# Minibinder mutations against a MoaD/ThiS family protein

The target is a MoaD/ThiS family protein from Erythrobacteraceae.

Target sequence: MSVKVLFLGRLSAMVAPERDYPAPLNWQYLLDSLPEEARALVAGEKVRVALDGALLADKTSLIAQNGAEVALLPPVSGG

Starting binder sequence: SKKDKRKKLLKELLEIFPNLLNQPDEDKKVYIKTLARIIERIVELSKDIWEEGEKQIKKNFNVIRKGDDEEEKIQVLEQLVNLVLDLAEKNQ

Here is the predicted structure of the unmutated complex.
Amino acid sequence: MSVKVLFLGRLSAMVAPERDYPAPLNWQYLLDSLPEEARALVAGEKVRVALDGALLADKTSLIAQNGAEVALLPPVSGG
Amino acid sequence: SKKDKRKKLLKELLEIFPNLLNQPDEDKKVYIKTLARIIERIVELSKDIWEEGEKQIKKNFNVIRKGDDEEEKIQVLEQLVNLVLDLAEKNQ
């Protein structure tokens, strides 16, 4: 049972292009799994989160079930 | 309100779309999917004011959802973005 998390752009260099997580995956678990530099950036308002292609209005309410794909979209132009 | 939700989605579209062409190929698929979902939501919220645009968008969504040609998907997506921006300008 897994959730695939895709780290786009500069996030890929900080973490990895993708990681598999145990399902269900919630926001805090994802955040706690990240290296310190990536965690700070991902926690900020400028990183957007898409669950199966749908941008989340409130990324802190993320809950991804088995088979889901979560994408982390980095800030535009080096924010 | 539907107008407020449309404006928020349009802002998201304008923030994300310019970055599509500059993305590595492996990331482009994620951006294409995300942008298509934003456009789909804008169309749903605009059905009461935008009948002709909806027809054009539906024809193009099959290419994005079912096609295998990434360059064609990007071209169709660009056309959809331009159409949505034109509609937004007329309704502001």

All structures and changes in binding described here are computed predictions, and none has been confirmed by measurement.

Round 1. P18A replaces a proline in binder helix 1 that has no lasting contact with the target. Checked in silico, the mutation looks like a downgrade, and the starting design remains the parent sequence. The variant has no reliable placement on the target. Alanine usually suits a helix better than proline does, and the contacts do not explain why it fares worse in this sequence.

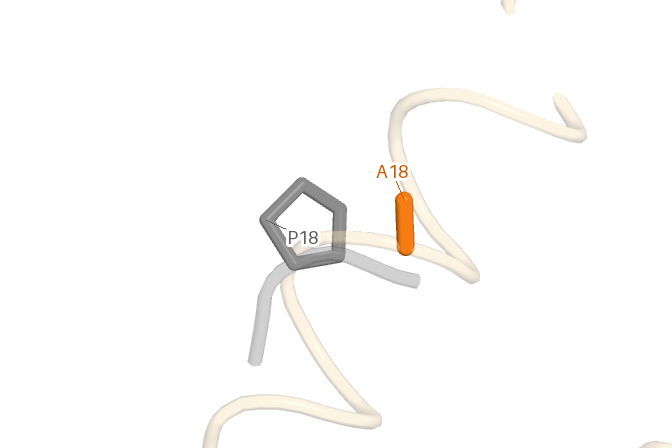
P18A overlaid on the parent's pose, with the old side chain gray and the new one orange; target residues, blue in close-ups, are too distant to appear here. Here and below, any dashes link polar atoms that lie close in one sampled model; the description keeps to bonds found in a majority of the models.

Round 2. E12R and K33Q change two charged binder residues. E12 in helix 1 lies against target R48 and L55 and forms a salt bridge with R48, while K33 in helix 2 touches target G53 and pairs with target E69. On this prediction, the two mutations would make binding weaker, and neither is kept. The modelled complex is too uncertain to give new contacts. Arginine may repel R48 and glutamine cannot form a salt bridge with E69, so either could be responsible.

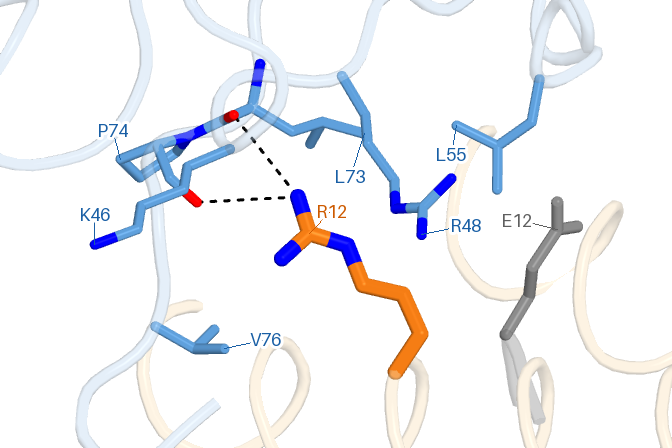
Binder mutation E12R, shown with target K46, R48, L55, L73, P74 and V76.

Round 3. K8R and N22Q are conservative mutations in binder helix 1, where K8 grazes target A57 and N22 makes no consistent contact. Relative to the parent sequence, the pair is predicted to be beneficial for binding, and both are carried forward. R8 has no settled partner in this model, while Q22 just reaches target V76. Glutamine's extra length may help, but so light a contact explains little, and neither mutation can be credited alone.

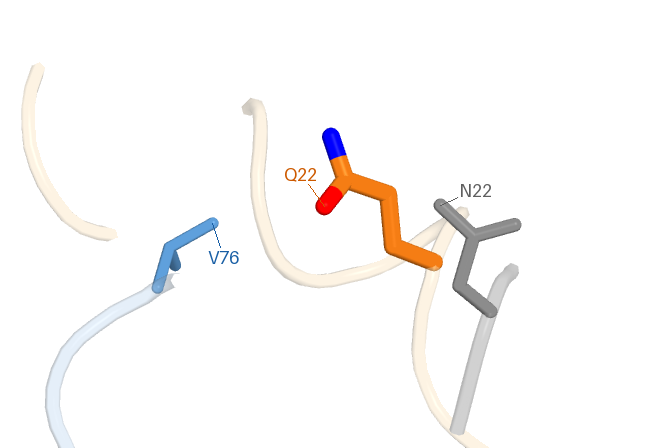
Binder mutation N22Q beside target V76.

Round 4. E12V, E15Y and N19V make binder helix 1 more hydrophobic. In the current parent sequence, E12 rests on target L55, E15 holds the salt bridge to target R48, and N19 lies against target V76. If the binder takes on all three, its engagement with the target is expected to be severely impaired, so they are dropped. No dependable binding arrangement emerges. Removing both acids near R48 is a plausible cause, and the two valines may also weaken the helix.

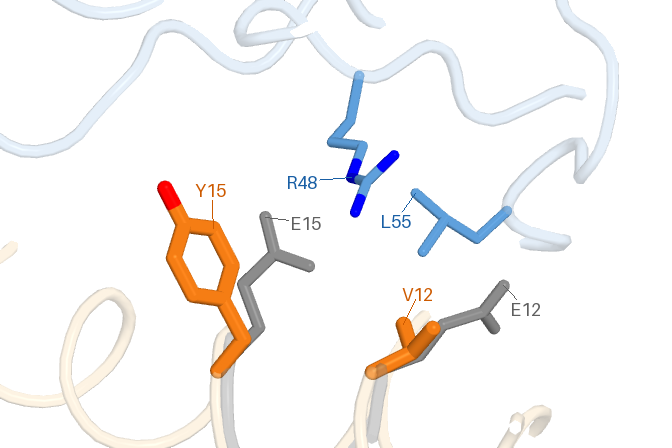
Binder mutations E15Y and E12V overlaid on the parent's pose, with target R48 and L55.

Round 5. N19Q, Y31R and K33R span binder helices 1 and 2. N19 touches target V76, Y31 sits against target L8 and L73, and K33 contacts target G53 and pairs with target E69. Relative to the parent sequence, the variant is predicted to bind far worse, and it is discarded. Its position on the target is unresolved. Y31R is the likeliest culprit because it puts a charge where an aromatic ring meets two leucines, although the two milder mutations cannot be cleared.

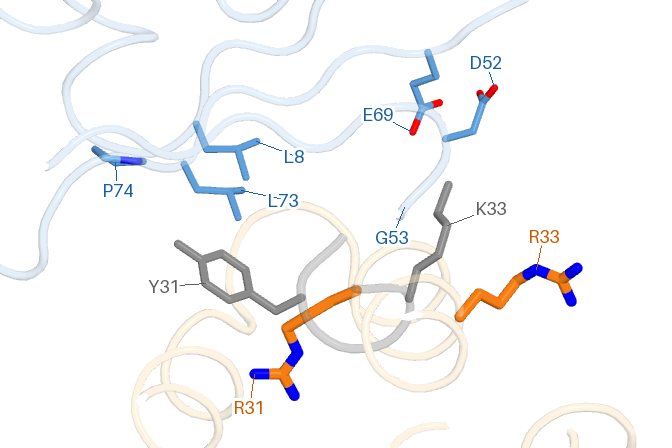
Binder mutations K33R and Y31R placed on the parent's pose, with target L8, D52, G53, E69, L73 and P74.

Round 6. L9K puts a lysine into binder helix 1 in place of a leucine with no persistent target contact. In silico, this looks like a major downgrade, and L9 stays. The prediction cannot place the variant with any certainty. No lost target contact accounts for the result, but the leucine may help the binder's helices pack together, a job that a charged side chain does poorly.

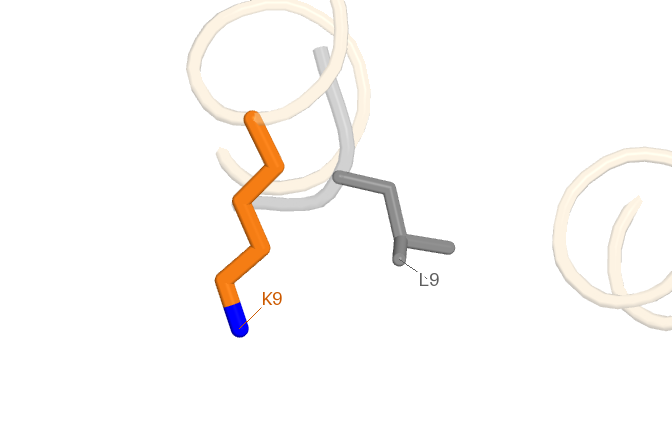
Binder mutation L9K overlaid on the parent's pose, with no target residue near enough to draw.

Round 7. E12V comes with R37K. Binder E12 leans on target L55, while binder R37 in helix 2 hydrogen bonds to the backbone of target D52 and touches target G53. On this prediction, the pair would make binding much weaker, so the parent sequence is unchanged. There is no trustworthy complex to inspect. Valine removes an acid near target R48, and lysine has less reach and fewer hydrogen bond donors than arginine, so both may contribute.

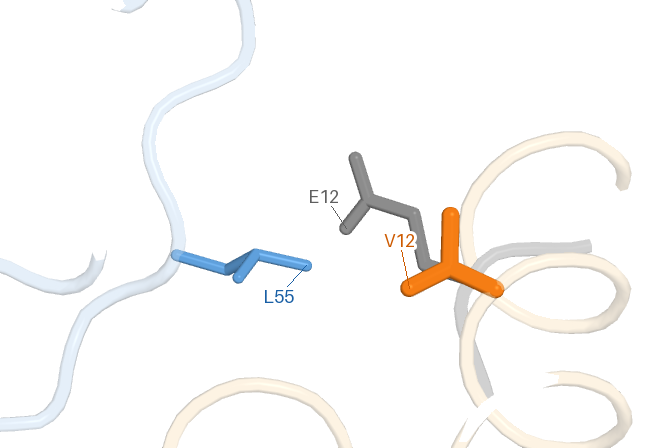
Binder mutation E12V placed on the parent's pose, beside target L55.

Round 8. E12L changes only the binder glutamate that rests on target L55. Relative to the parent sequence, it is predicted to be highly detrimental to binding and is not kept. The variant finds no well-defined position. Leucine might seem a natural partner for L55, but position 12 also lies near the positive charge of target R48. Together with the variants carrying arginine or valine here, this suggests that an acid matters more than added hydrophobic surface.

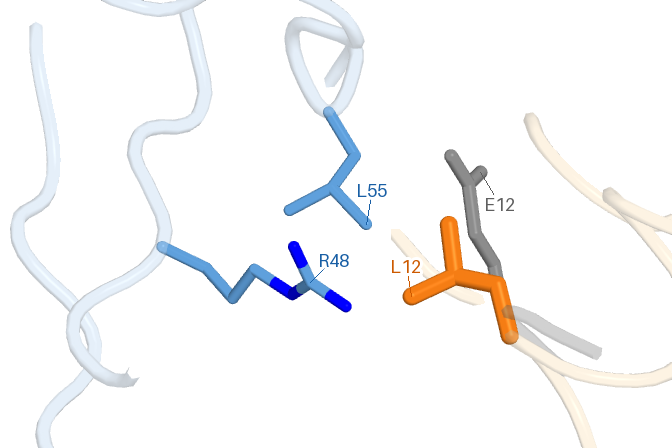
Binder mutation E12L overlaid on the parent's pose, with target R48 and L55.

Round 9. T34I replaces a threonine in binder helix 2 whose only partner is target L55. If the binder takes on this mutation, its modelled engagement with the target is enhanced, and I34 joins the parent sequence. The isoleucine keeps L55 and also reaches target A50, G53 and L73, while binder R37 gains a contact with target A54. Isoleucine is branched like threonine but larger and wholly nonpolar, so it probably fills this hydrophobic patch better and avoids burying a hydroxyl group.

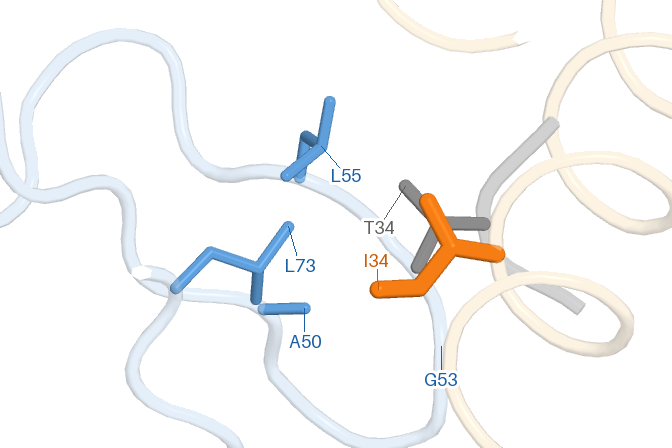
Binder mutation T34I among target A50, G53, L55 and L73.

Round 10. E15V and I34G alter the binder's salt bridge partner for target R48 and the isoleucine that covers target A50, G53, L55 and L73. Relative to the parent sequence, the variant is computed to bind far worse, and both mutations are dropped. Its binding mode is uncertain. Valine cannot pair with a charge, and glycine offers no side chain to the hydrophobic patch and tends to loosen a helix, so either could explain the loss.

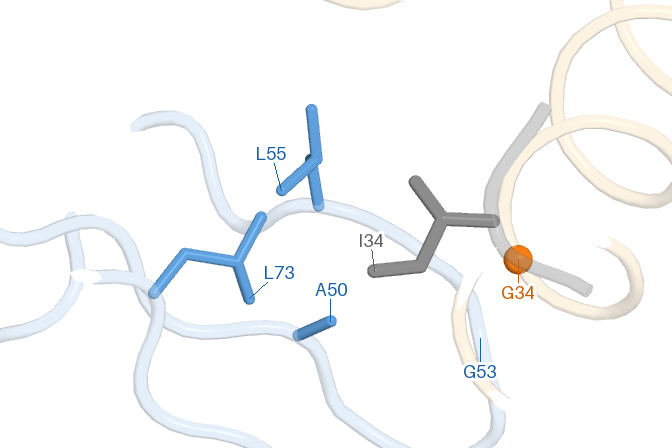
Binder mutation I34G placed on the parent's pose, with target A50, G53, L55 and L73.

Round 11. E15R and K33N replace the binder residues that form salt bridges with target R48 and E69, respectively. Checked in silico, the pair looks like a downgrade and is set aside. R15 lies against R48, bringing two positive charges close together, and N33 has no regular contact with the target. Losing two favorable charge pairs while adding a repulsive one probably explains the result, though the share of each mutation is unknown.

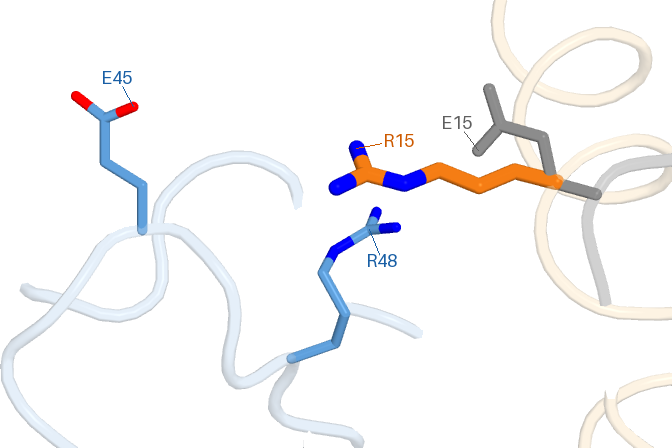
Binder mutation E15R with target E45 and R48.

Round 12. E15P and I34V change binder E15, which pairs with target R48, and binder I34, which sits on target A50, G53, L55 and L73. On this prediction, they would make binding much weaker, and the parent sequence stands. New contacts cannot be read reliably from the model. Proline removes the acid and may distort helix 1, while the shorter valine may cover less of the patch. This round does not show whether valine alone would be tolerated.

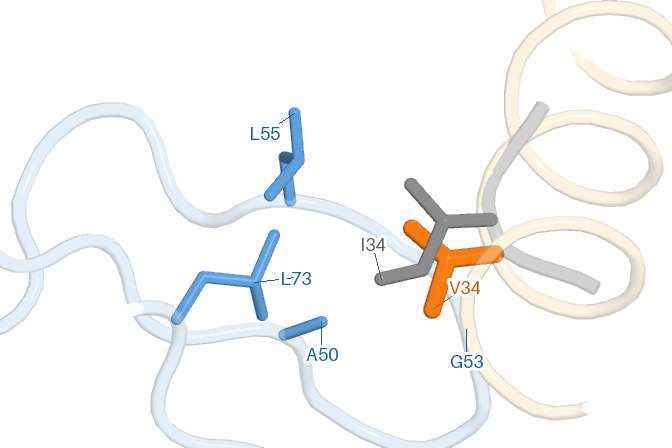
Binder mutation I34V overlaid on the parent's pose, with target A50, G53, L55 and L73.

Round 13. I16L is combined with D27Q. Binder I16 in helix 1 touches target L55, and binder D27 in helix 2 lies against target L8 and hydrogen bonds to the backbone of target G9. Relative to the parent sequence, the pair is predicted to be detrimental to binding and is not adopted. Both new residues keep the old contacts, with L16 adding target L73 and Q27 adding a hydrogen bond to target S12. The contacts therefore do not explain the loss: touching more of the target need not mean a better fit.

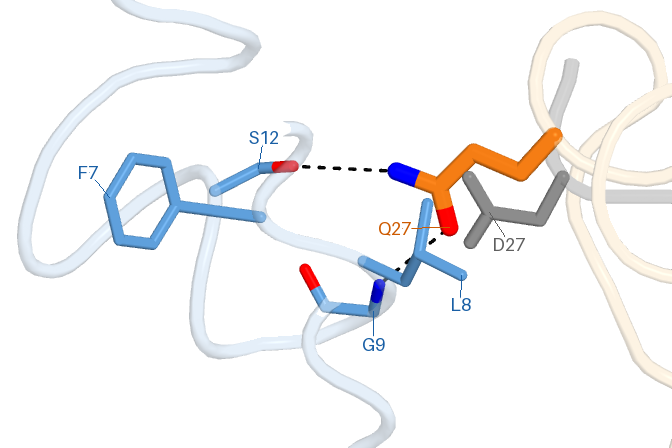
Binder mutation D27Q with target F7, L8, G9 and S12.

Round 14. E12D shortens the binder acid that rests on target L55, and P18A again replaces the binder proline that has no regular target partner. If the binder takes on both, its engagement with the target is expected to be enhanced, and both enter the parent sequence. D12 keeps the L55 contact and forms a salt bridge with target R48, while A18 stays out of the interface. The shorter acid may present its charge better to R48. P18A alone is unfavorable in round 1, which points toward E12D, but the surrounding sequence has changed and E12D is not tested separately.

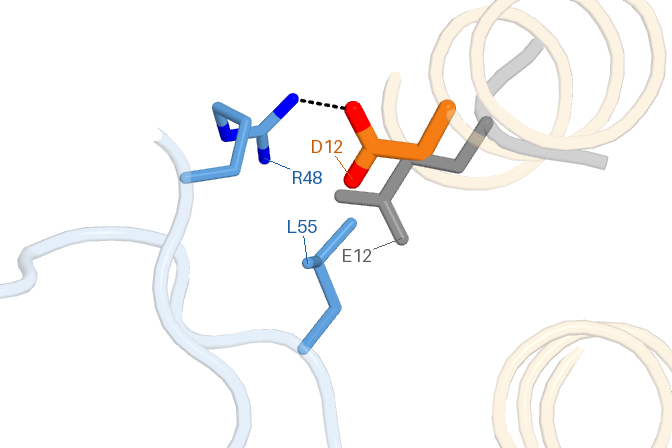
Binder mutation E12D with target R48 and L55.

Round 15. L10V shortens a binder helix 1 residue with no sustained target contact, and D27E lengthens the binder acid that meets target L8 and the backbone of target G9. Relative to the parent sequence, the variant is predicted to bind about the same, and it is not carried forward. E27 gives up both contacts and only brushes target S12, and the binder shifts. Binder I16 moves from target L55 to L73, which binder Y31 releases. Around target R48, binder D12 gains packing, E15 loses its salt bridge and R8 brings a like charge close. These gains and losses may roughly cancel.

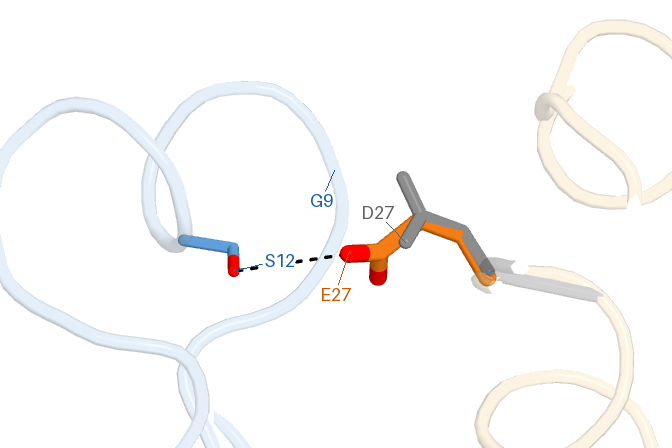
Binder mutation D27E with target G9 and S12, the parent overlaid on the variant's pose.

Round 16. I16L, N19A and D27Q are tried together. Binder I16 touches target L55, N19 touches target V76, and D27 contacts target L8 and the backbone of G9. In silico, the set looks like a downgrade and is left behind. As in round 13, L16 adds target L73, and Q27 keeps the old contacts while bonding to target S12. Binder V30 also gains target L6, but A19 loses V76 and binder E15 loses its salt bridge with target R48. Those losses may matter, although I16L with D27Q is also unfavorable without N19A.

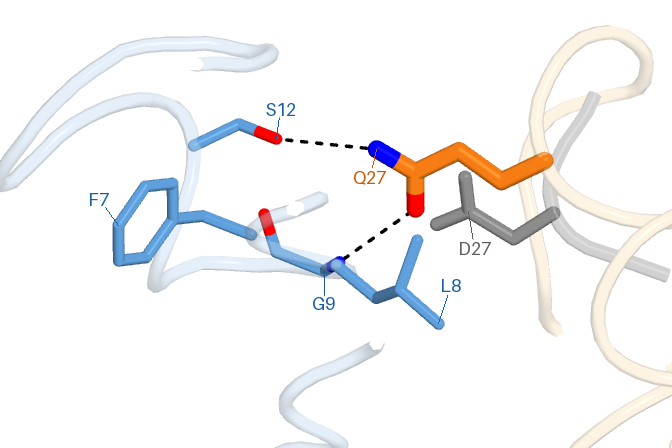
Binder mutation D27Q beside target F7, L8, G9 and S12.

Round 17. E15Y, D27Y and Y31D exchange acids and aromatic rings on the binder. E15 pairs with target R48, D27 contacts target L8 and G9, and Y31 lies against target L8 and L73. On this prediction, the three would make binding much weaker, and none is kept. The model gives no convincing placement. As in round 5, a charge at position 31 probably suits the two leucines poorly, but the lost acid at 15 and the added bulk at 27 could also contribute.

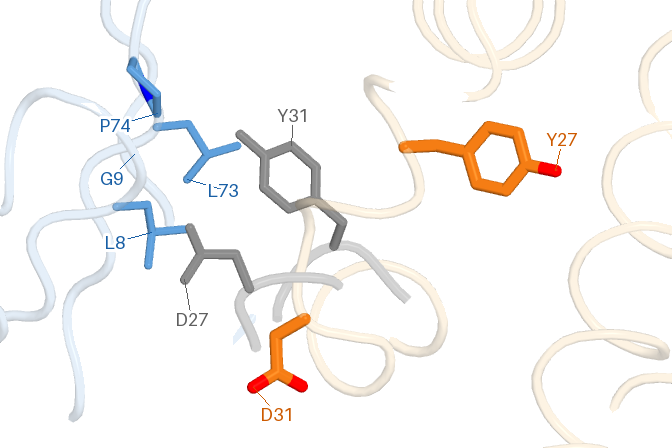
Binder mutations Y31D and D27Y placed on the parent's pose, with target L8, G9, L73 and P74.

Round 18. D27E comes with G53H and N82D. Binder D27 contacts target L8 and the backbone of target G9, while the binder's own G53 in helix 3 and N82 in helix 4 have no stable target partners. Relative to the parent sequence, the set is predicted to be beneficial for binding, and all three are kept. E27 only grazes target S12, and H53 and D82 remain outside the interface. The binder shifts, so that its L9 meets target L55, D12 moves its packing from L55 to target R48, and I16 gains target L73. Binder Y31 loses L73, and I34 loses target A50. Since D27E with L10V is neutral in round 15, the other two mutations may help through the binder's fold or charge, but the contacts do not settle the cause.

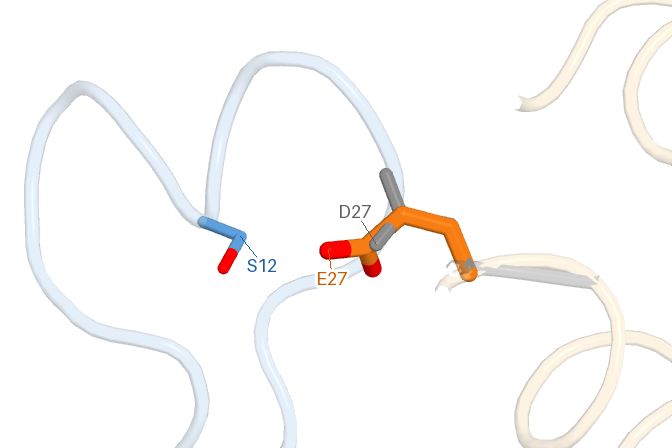
Binder mutation D27E beside target S12, the parent overlaid on the variant's pose.

The best design is the round 18 variant, which carries K8R, E12D, P18A, N22Q, D27E, T34I, G53H and N82D. It is predicted to bind far better than the starting design, and its interface is modelled with confidence.

Final binder sequence: SKKDKRKRLLKDLLEIFANLLQQPDEEKKVYIKILARIIERIVELSKDIWEEHEKQIKKNFNVIRKGDDEEEKIQVLEQLVDLVLDLAEKNQ

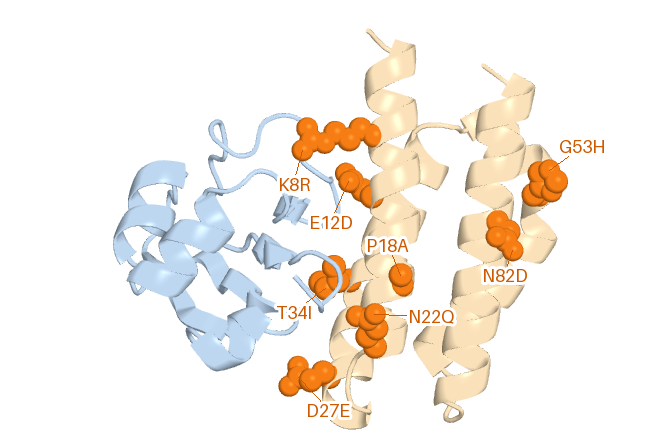
The whole final complex, with the target pale blue, the binder pale orange and the side chains that differ from the start as orange spheres.

The predictions favor a hydrophobic center built from binder helices 1 and 2. In the model of the final complex, binder L9, I16 and I38 gather around target L55, with I16 also reaching target L73 and I38 covering target A50 and G53. Binder V30 and Y31 lie against target L8, and I34 now sits on target L6, L8 and A71. A sizeable nonpolar side chain at position 34 has the clearest support, since T34I is the only gain made by a lone mutation.

Around that center, the predictions favor complementary charges and hydrogen bonding groups. An acid at binder position 12 pairs with target R48, binder K33 with target E69, and binder R37 with target D52 and E69. Binder R8, N19, Q22 and R41 bond to the target backbone at A57, P74 and P75, S77, and D52, respectively.

The predictions disfavor leucine at binder position 12 and lysine at position 9, each tested alone. On the weaker evidence of combined mutations, they also argue against replacing the acids near target R48 with basic or hydrophobic residues, removing the charge at binder position 33, putting a charge at 31, or shrinking the side chain at 34.